Substitutions in a nanobody designed against XkdN

The starting design was a 112-residue nanobody (VHH), modelled against the protein XkdN. Positions are numbered sequentially along each chain, not by an antibody scheme. Every structure here was predicted, and every verdict on binding came from those models rather than from measurement.

Target sequence: MSMNENMSEEQILDQLFEAAERLPEENVRIQRLDLLLTLRGLTSSKVDQIRERCTIRKTVKGRTEEKVDTETFNALLISEATVKMNVRGLELSGWGDNRITGRMKLSGGEQAVRRMLLAGELDAVGDKVLELSGFGVEIEDLKN

Starting design: EVQLVESGGGLVQAGGSLRLSCVASGITSSIQYMAWYRQPPGNERDWVATIFGTKPRYADSVKGRFTVSRDNAKNTLYLQMNSLEPEDTATYYCWDWLNQIWGQGTLVTVSS

The predicted pose of the binder on its target:
Amino acid sequence: MSMNENMSEEQILDQLFEAAERLPEENVRIQRLDLLLTLRGLTSSKVDQIRERCTIRKTVKGRTEEKVDTETFNALLISEATVKMNVRGLELSGWGDNRITGRMKLSGGEQAVRRMLLAGELDAVGDKVLELSGFGVEIEDLKN
Amino acid sequence: EVQLVESGGGLVQAGGSLRLSCVASGITSSIQYMAWYRQPPGNERDWVATIFGTKPRYADSVKGRFTVSRDNAKNTLYLQMNSLEPEDTATYYCWDWLNQIWGQGTLVTVSS
Repeated sequence: MSMNENMSEEQILDQLFEAAERLPEENVRIQRLDLLLTLRGLTSSKVDQIRERCTIRKTVKGRTEEKVDTETFNALLISEATVKMNVRGLELSGWGDNRITGRMKLSGGEQAVRRMLLAGELDAVGDKVLELSGFGVEIEDLKN
Repeated sequence: EVQLVESGGGLVQAGGSLRLSCVASGITSSIQYMAWYRQPPGNERDWVATIFGTKPRYADSVKGRFTVSRDNAKNTLYLQMNSLEPEDTATYYCWDWLNQIWGQGTLVTVSS
């Protein structure tokens, strides 16, 4: 309801754009590490950028072959989607927090993901990130 | 090089069952972002089912009759097709979202 309130075109568009900017978030816990992750969904453009970063191109007999490095893709996906971490009260900004990468002598958050998570944990977190990013969402068909 | 090879197609009577396989070669990672499509004779390719991580999704026309699953140890995606109808006649393709590649297809013919 509300609302019989008449909104201007500008007000309607402002609300639409604000809604689009509110990406879904969820907290998940990695039980083995007692580690709480705050995950935020990624836009289509961000997922595409991550895929491109992970695309390996090589020339074989004059032809370019492309393959996505799936392990790096999954790790980058998780690193980019993690907006906050907490372990027993210590709050960290994400996998790339200098208190993690500096101590482990890593160049980026995706390396920390690959070093700290078990394979099954990485898969489970990655699946949640994709779910938050709208993969598999059903769209209602109104059939005018 | 990444390749997808479908198999398991053939001729089956209406009401029968068939299981398709899609073997991914050149990949050693888990198969998490794959789909099945089908192309009926003389028509465009239609989406059938997708598996994202552990979560399958199905086209309305196949819900309850088809089941997608995977075997990571064999890098294989499966499509179990039950209660087949003549309208299910098509060439079935598997598709890998991450690498943006298609298989060569396997023909399924359902006779009445």

The binder lay across a largely helical surface with all three CDRs engaged. In CDR3, W97 rested against target V47, F73 and F135, L98 sat among target R51, V68, T70 and F73, and N99 hydrogen-bonded to the backbone of target V68. In CDR1, S29, Q32 and Y33 hydrogen-bonded to target T70, D123 and N74, respectively, and Y33 also touched target F73 and L130. In CDR2, F52 leaned on target F135, K55 formed a salt bridge with target E131, and R57 bonded to the backbone of target G136. Binder V2 and G26 met target K67.

Each step was built on, and compared with, the best design up to that point, called the baseline.

Step 1. As long as Q100W was included, the binder was predicted to underperform the baseline by a wide margin. Q100, in CDR3, had only grazed target R51, yet with tryptophan there the binder could not be placed reliably. So little direct contact was at stake that the bulky, rigid ring may instead have crowded the interface or disturbed the loop. Q100 stayed.

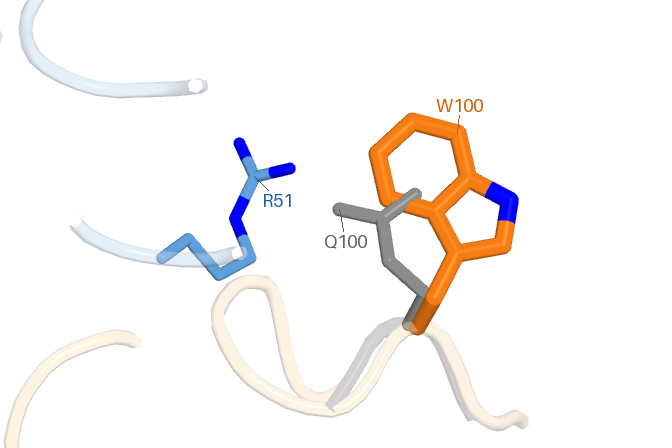
Q100W beside target R51, with the variant overlaid on the earlier pose, the old side chain in gray, the new one in orange and target residues in blue. In every panel, a dashed line is a polar contact in that particular model; the text follows the consensus of the predictions, so the two can differ.

Step 2. One would expect the L98G variant to bind far more weakly than the baseline. The CDR3 leucine had filled the space among target R51, V68, T70 and F73, and the glycine variant had no dependable binding position. Removing the side chain presumably emptied a partly hydrophobic site and loosened the loop. The substitution was dropped.

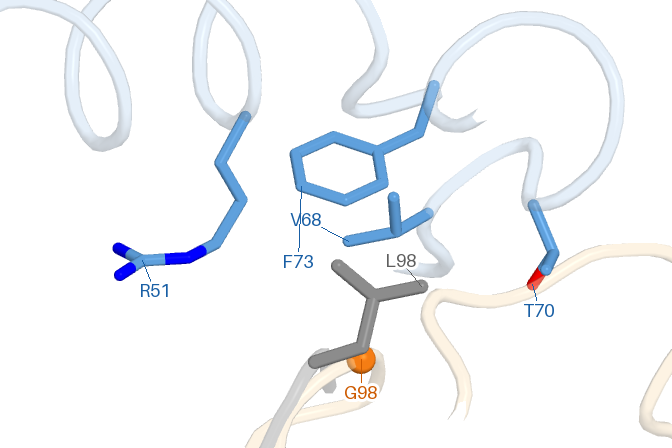
L98G overlaid on the earlier pose, with target R51, V68, T70 and F73.

Step 3. Seemingly, the L98Q variant's predicted affinity was much lower than the baseline's. Again the model could not settle on a placement. Glutamine is close to leucine in size, which suggested that filling the space was not enough: a polar amide is a poor partner for target V68 and F73. L98 was retained.

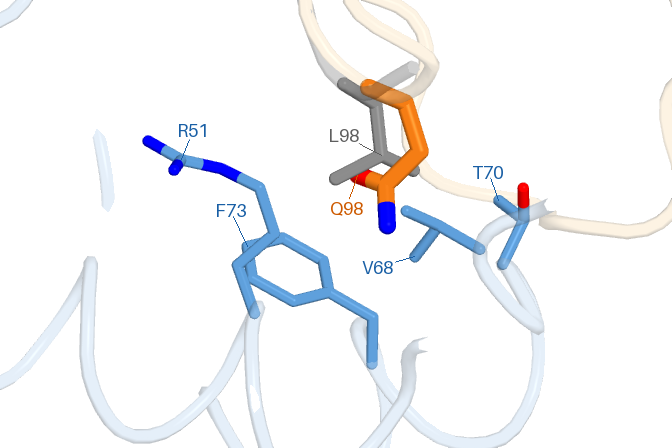
L98Q superimposed on the earlier pose, among target R51, V68, T70 and F73.

Step 4. With S29G and L98F included, the binder was predicted to fall far short of the baseline. S29, in CDR1, had touched and hydrogen-bonded to target T70, which L98 also contacted. Glycine removed that hydroxyl while phenylalanine put a larger ring in the leucine's place, and no trustworthy complex emerged. This step could not divide the blame, and neither substitution was kept.

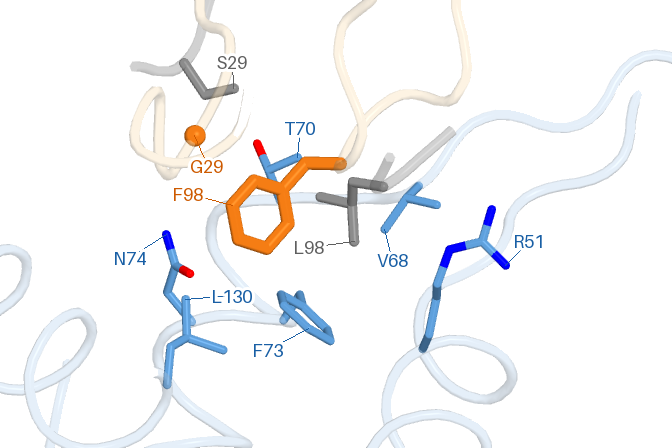
L98F and S29G, with target R51, V68, T70, F73, N74 and L130.

Step 5. One would expect the variant with T54I and L98V to bind about as tightly as the baseline. In CDR2, T54 had only brushed target D127, and isoleucine made no lasting contact. V98 gave up the leucine's packing against target R51 and T70, but kept V68 and F73 and bonded to R51 through its own backbone. A smaller aliphatic residue thus seemed tolerable at 98, at least in this pairing. The baseline was unchanged.

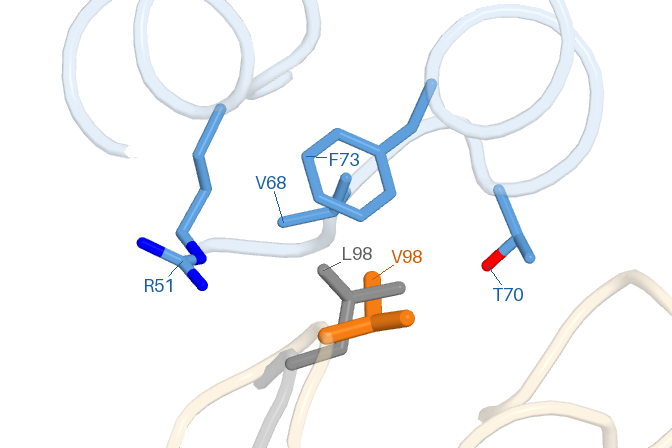
L98V with target R51, V68, T70 and F73.

Step 6. For the variant with Y33Q and F52G, the computed affinity was lower than the baseline's. Y33 had lain against target F73 and L130 and bonded to N74, while F52 had covered target F135. With both rings gone, the binder's position became uncertain. Lost hydrophobic coverage was a plausible cause, though neither substitution was isolated. Both were discarded.

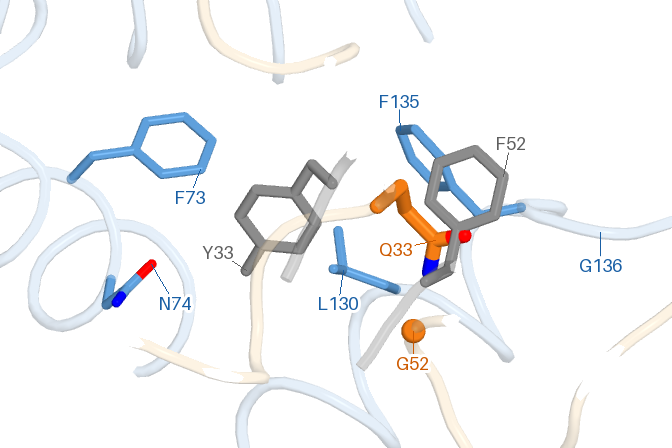
Y33Q and F52G, with target F73, N74, L130, F135 and G136.

Step 7. As long as F52Y and N99Y were included, the binder was expected to do far worse than the baseline. The first added a hydroxyl to the ring beside target F135. The second replaced the CDR3 amide that had bonded to the backbone of target V68, in a strand. No reliable arrangement was found, and either change could have been responsible. Neither went forward.

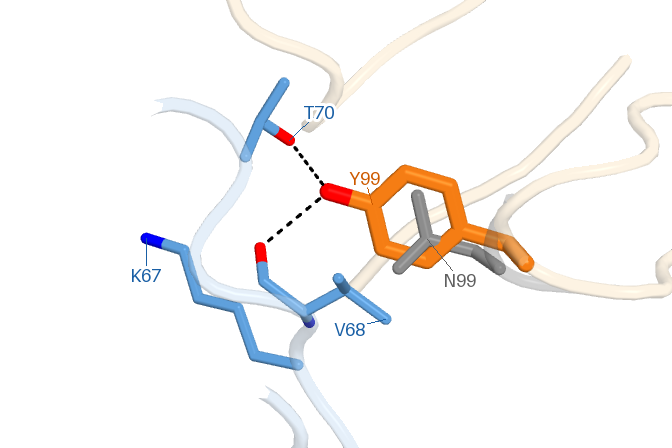
N99Y near target K67, V68 and T70.

Step 8. One would expect the N99K variant to bind much more weakly than the baseline. It too lacked a credible placement, this time after a change at 99 alone. Lysine probably could not reproduce the amide's hydrogen bond to the target V68 backbone, and it may have brought a positive charge near target K67. N99 remained.

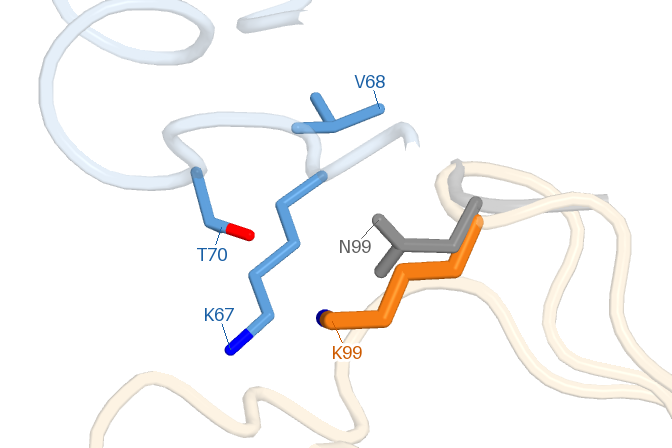
N99K beside target K67, V68 and T70.

Step 9. The variant with S30R and F52L appeared, in the model, to have higher affinity than the baseline. In CDR1, S30 had scarcely reached target D123. Arginine lay against that residue, bonded to its backbone and formed salt bridges with both D123 and D127, a natural match for an acidic helix face. In CDR2, L52 kept the contact with target F135 and added L130 and E131, perhaps fitting that surface better than a flat ring. Binder Q32 lost its bond to target D123. Either substitution or both could have supplied the gain, and the pair became the new baseline.

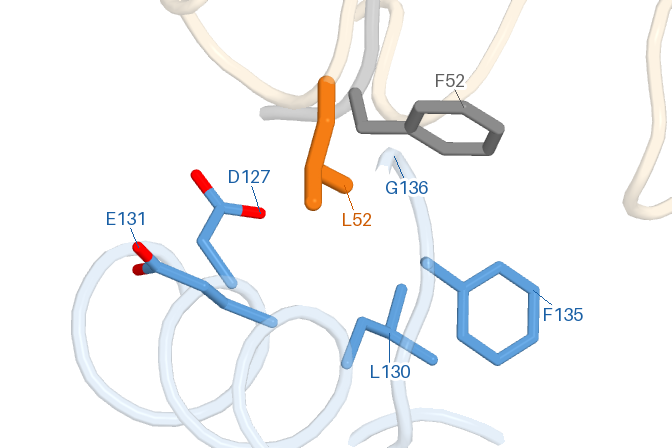
F52L with target D127, L130, E131, F135 and G136.

Step 10. With N99Q included, the binder was predicted to outbind the baseline. Like the asparagine in that baseline, glutamine touched target V68 and bonded to its backbone. In addition, the backbones of binder Q99 and L98 now hydrogen-bonded to target R51. The extra methylene may have let the loop settle toward R51 while preserving the amide that the lysine and tyrosine variants had lacked. N99Q was carried forward.

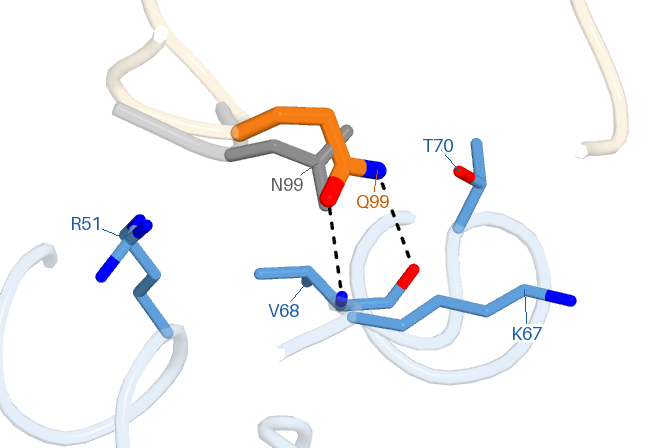
N99Q with target R51, K67, V68 and T70.

Step 11. One would expect the W97I variant to bind far less tightly than the baseline. The CDR3 tryptophan had spanned target V47, F73 and F135, and without it the model found no convincing complex. Isoleucine is hydrophobic too, but was probably too small to bridge these residues, and it offered no ring to the two phenylalanines. W97 stayed.

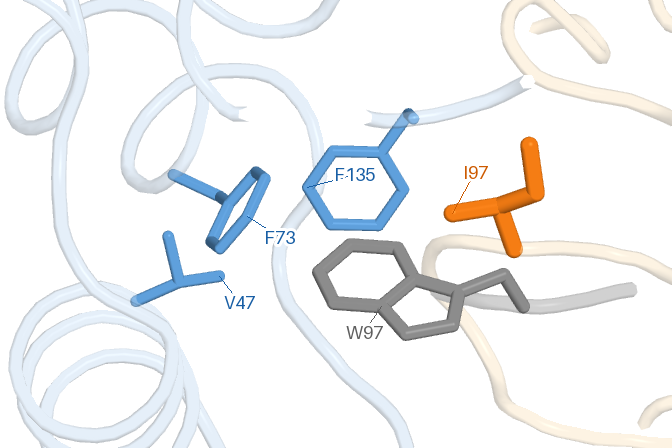
W97I with target V47, F73 and F135.

Step 12. Seemingly, the predicted affinity of the L98F variant, now made without S29G, was far below the baseline's. F98 still touched target T70 and F73, but lost V68 and the backbone bond to R51. Binder W97 picked up a backbone bond to target R51 and a contact with L130, while binder R30 lost its salt bridge to target D127, and binder K55 no longer sat close to the like-charged target K128. These scattered changes suggested that the ring did not fit and had shifted the binder. L98 was kept.

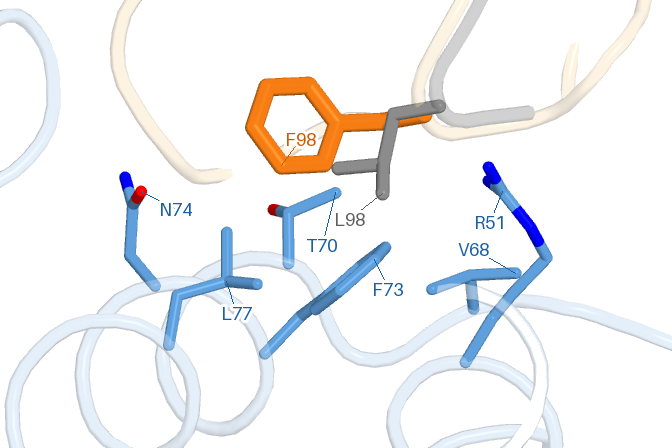
L98F with target R51, V68, T70, F73, N74 and L77.

Step 13. As long as R30S and G53P were included, the binder was predicted to underperform the baseline. Serine bonded to target N74 but gave up the salt bridges to D123 and D127. In CDR2, proline pressed against target D127, which glycine had hardly touched, and neighbouring L52 lost target L130 and E131. Binder K55 was also no longer near target K128. The result was consistent with a useful role for R30, but proline could equally have distorted CDR2. Both substitutions were set aside.

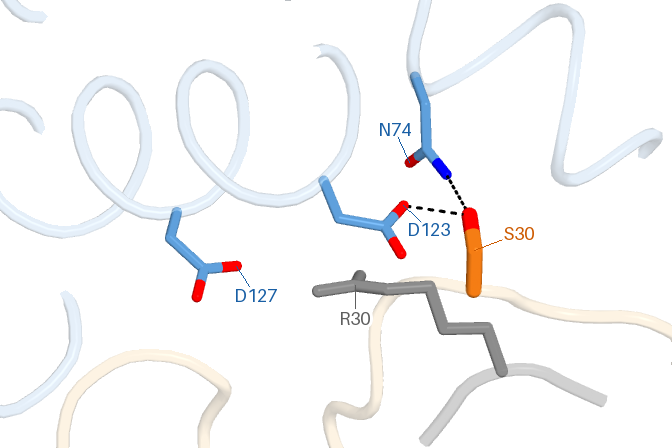
R30S with target N74, D123 and D127.

Step 14. One would expect the T54D variant to bind more tightly than the baseline. Neither threonine nor aspartate at this CDR2 position held a steady contact with the target, so the contacts did not explain the gain. An effect on loop shape or overall charge was possible, but only a guess. T54D joined the baseline.

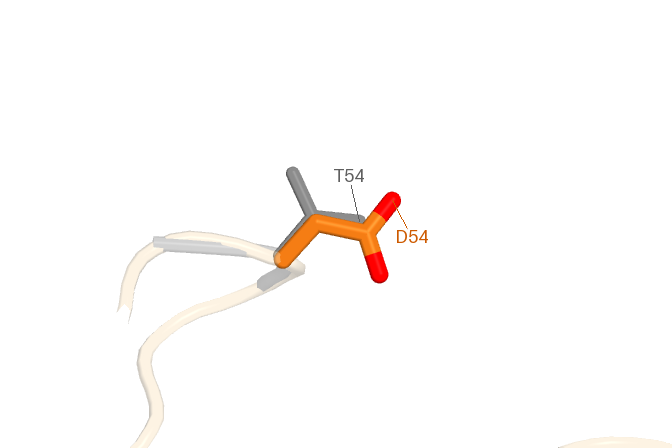
T54D, with no target residue close enough to be drawn.

Step 15. The L52V variant's modelled affinity was lower than the baseline's. Valine still met target L130 and F135 but no longer reached E131, and binder Q100 lost its contact with target R51. The shorter side chain apparently covered this patch less fully. L52 was retained.

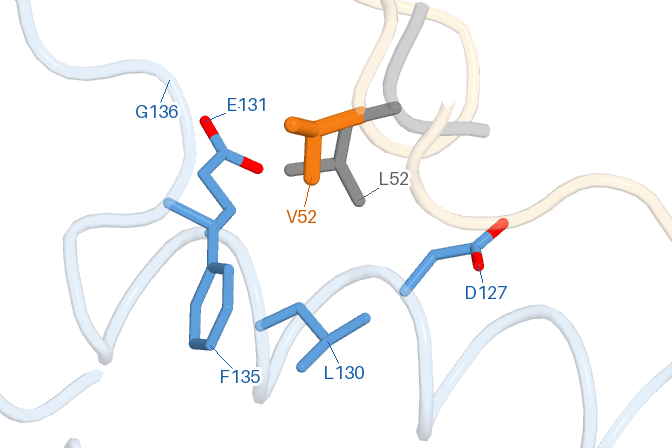
L52V with target D127, L130, E131, F135 and G136.

Step 16. With L98M included, the binder was predicted to track the baseline closely. Methionine held on to target V68 and F73, but lost T70 and both the packing and the backbone bond at R51. Binder S29 took up contact and a hydrogen bond with target T70, and binder W97 came against target R51, perhaps compensating. As with valine, a nonpolar, non-aromatic side chain touching both V68 and F73 seemed sufficient. The baseline kept its leucine.

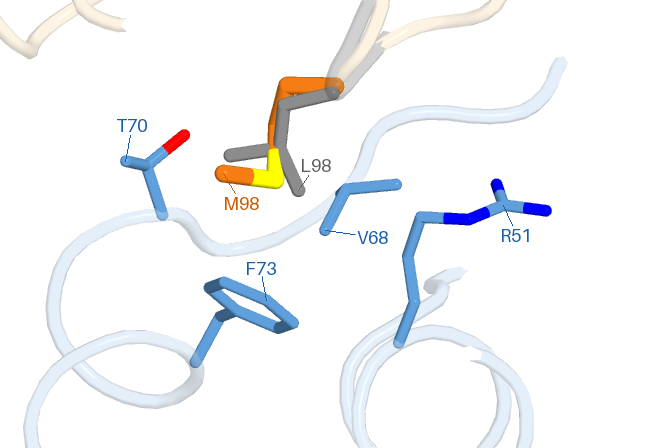
L98M with target R51, V68, T70 and F73.

Step 17. One would expect the Q100R variant to bind about as tightly as the baseline. Arginine lay against target R51, as glutamine had, and added a salt bridge to target D48. It also placed its positive charge close to that of R51, and the attraction and repulsion may have cancelled. Q100 stayed.

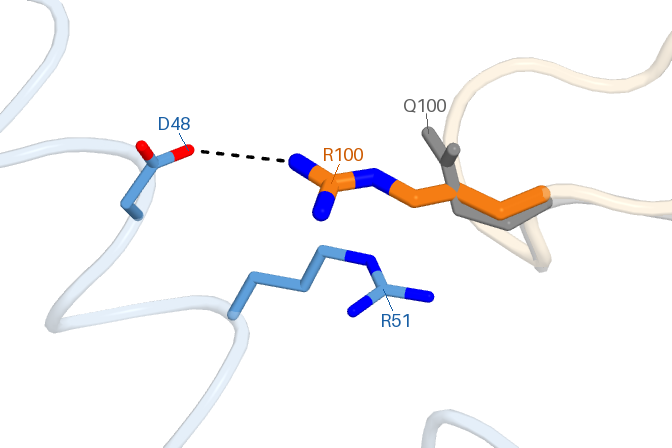
Q100R with target D48 and R51.

The best design overall was the one reached in step 14, carrying S30R, F52L, N99Q and T54D. It was predicted to bind far better than the starting design, although its modelled interface was only moderately confident.

Final design: EVQLVESGGGLVQAGGSLRLSCVASGITSRIQYMAWYRQPPGNERDWVATILGDKPRYADSVKGRFTVSRDNAKNTLYLQMNSLEPEDTATYYCWDWLQQIWGQGTLVTVSS

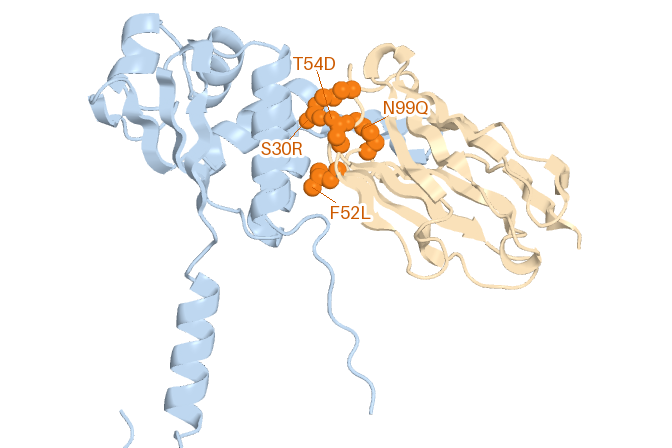
The whole final complex, with the target in pale blue, the binder in pale orange and side chains that differ from the start as orange spheres.

Against XkdN, the predictions favored a hydrophobic centre supplied by CDR3: tryptophan at binder position 97 across target V47, F73 and F135, and a medium-sized nonpolar side chain at 98 against target V68 and F73. Leucine served there, with methionine, and valine alongside T54I, about equal. Position 99 suited an amide bonding to the target V68 backbone, glutamine more than asparagine. Leucine at 52 covered target L130, E131 and F135, and arginine at 30 complemented target D123 and D127, though these two were introduced together. Aspartate at 54 was favored for no visible reason, and position 100 accepted glutamine or arginine.

The predictions argued against isoleucine at 97, against glycine, glutamine or phenylalanine at 98, and against lysine at 99, tryptophan at 100 and valine at 52. Tyrosines at 52 and 99, proline at 53 with serine at 30, and removal of the rings at 33 and 52 were disfavored as pairs, so their individual costs remained unknown.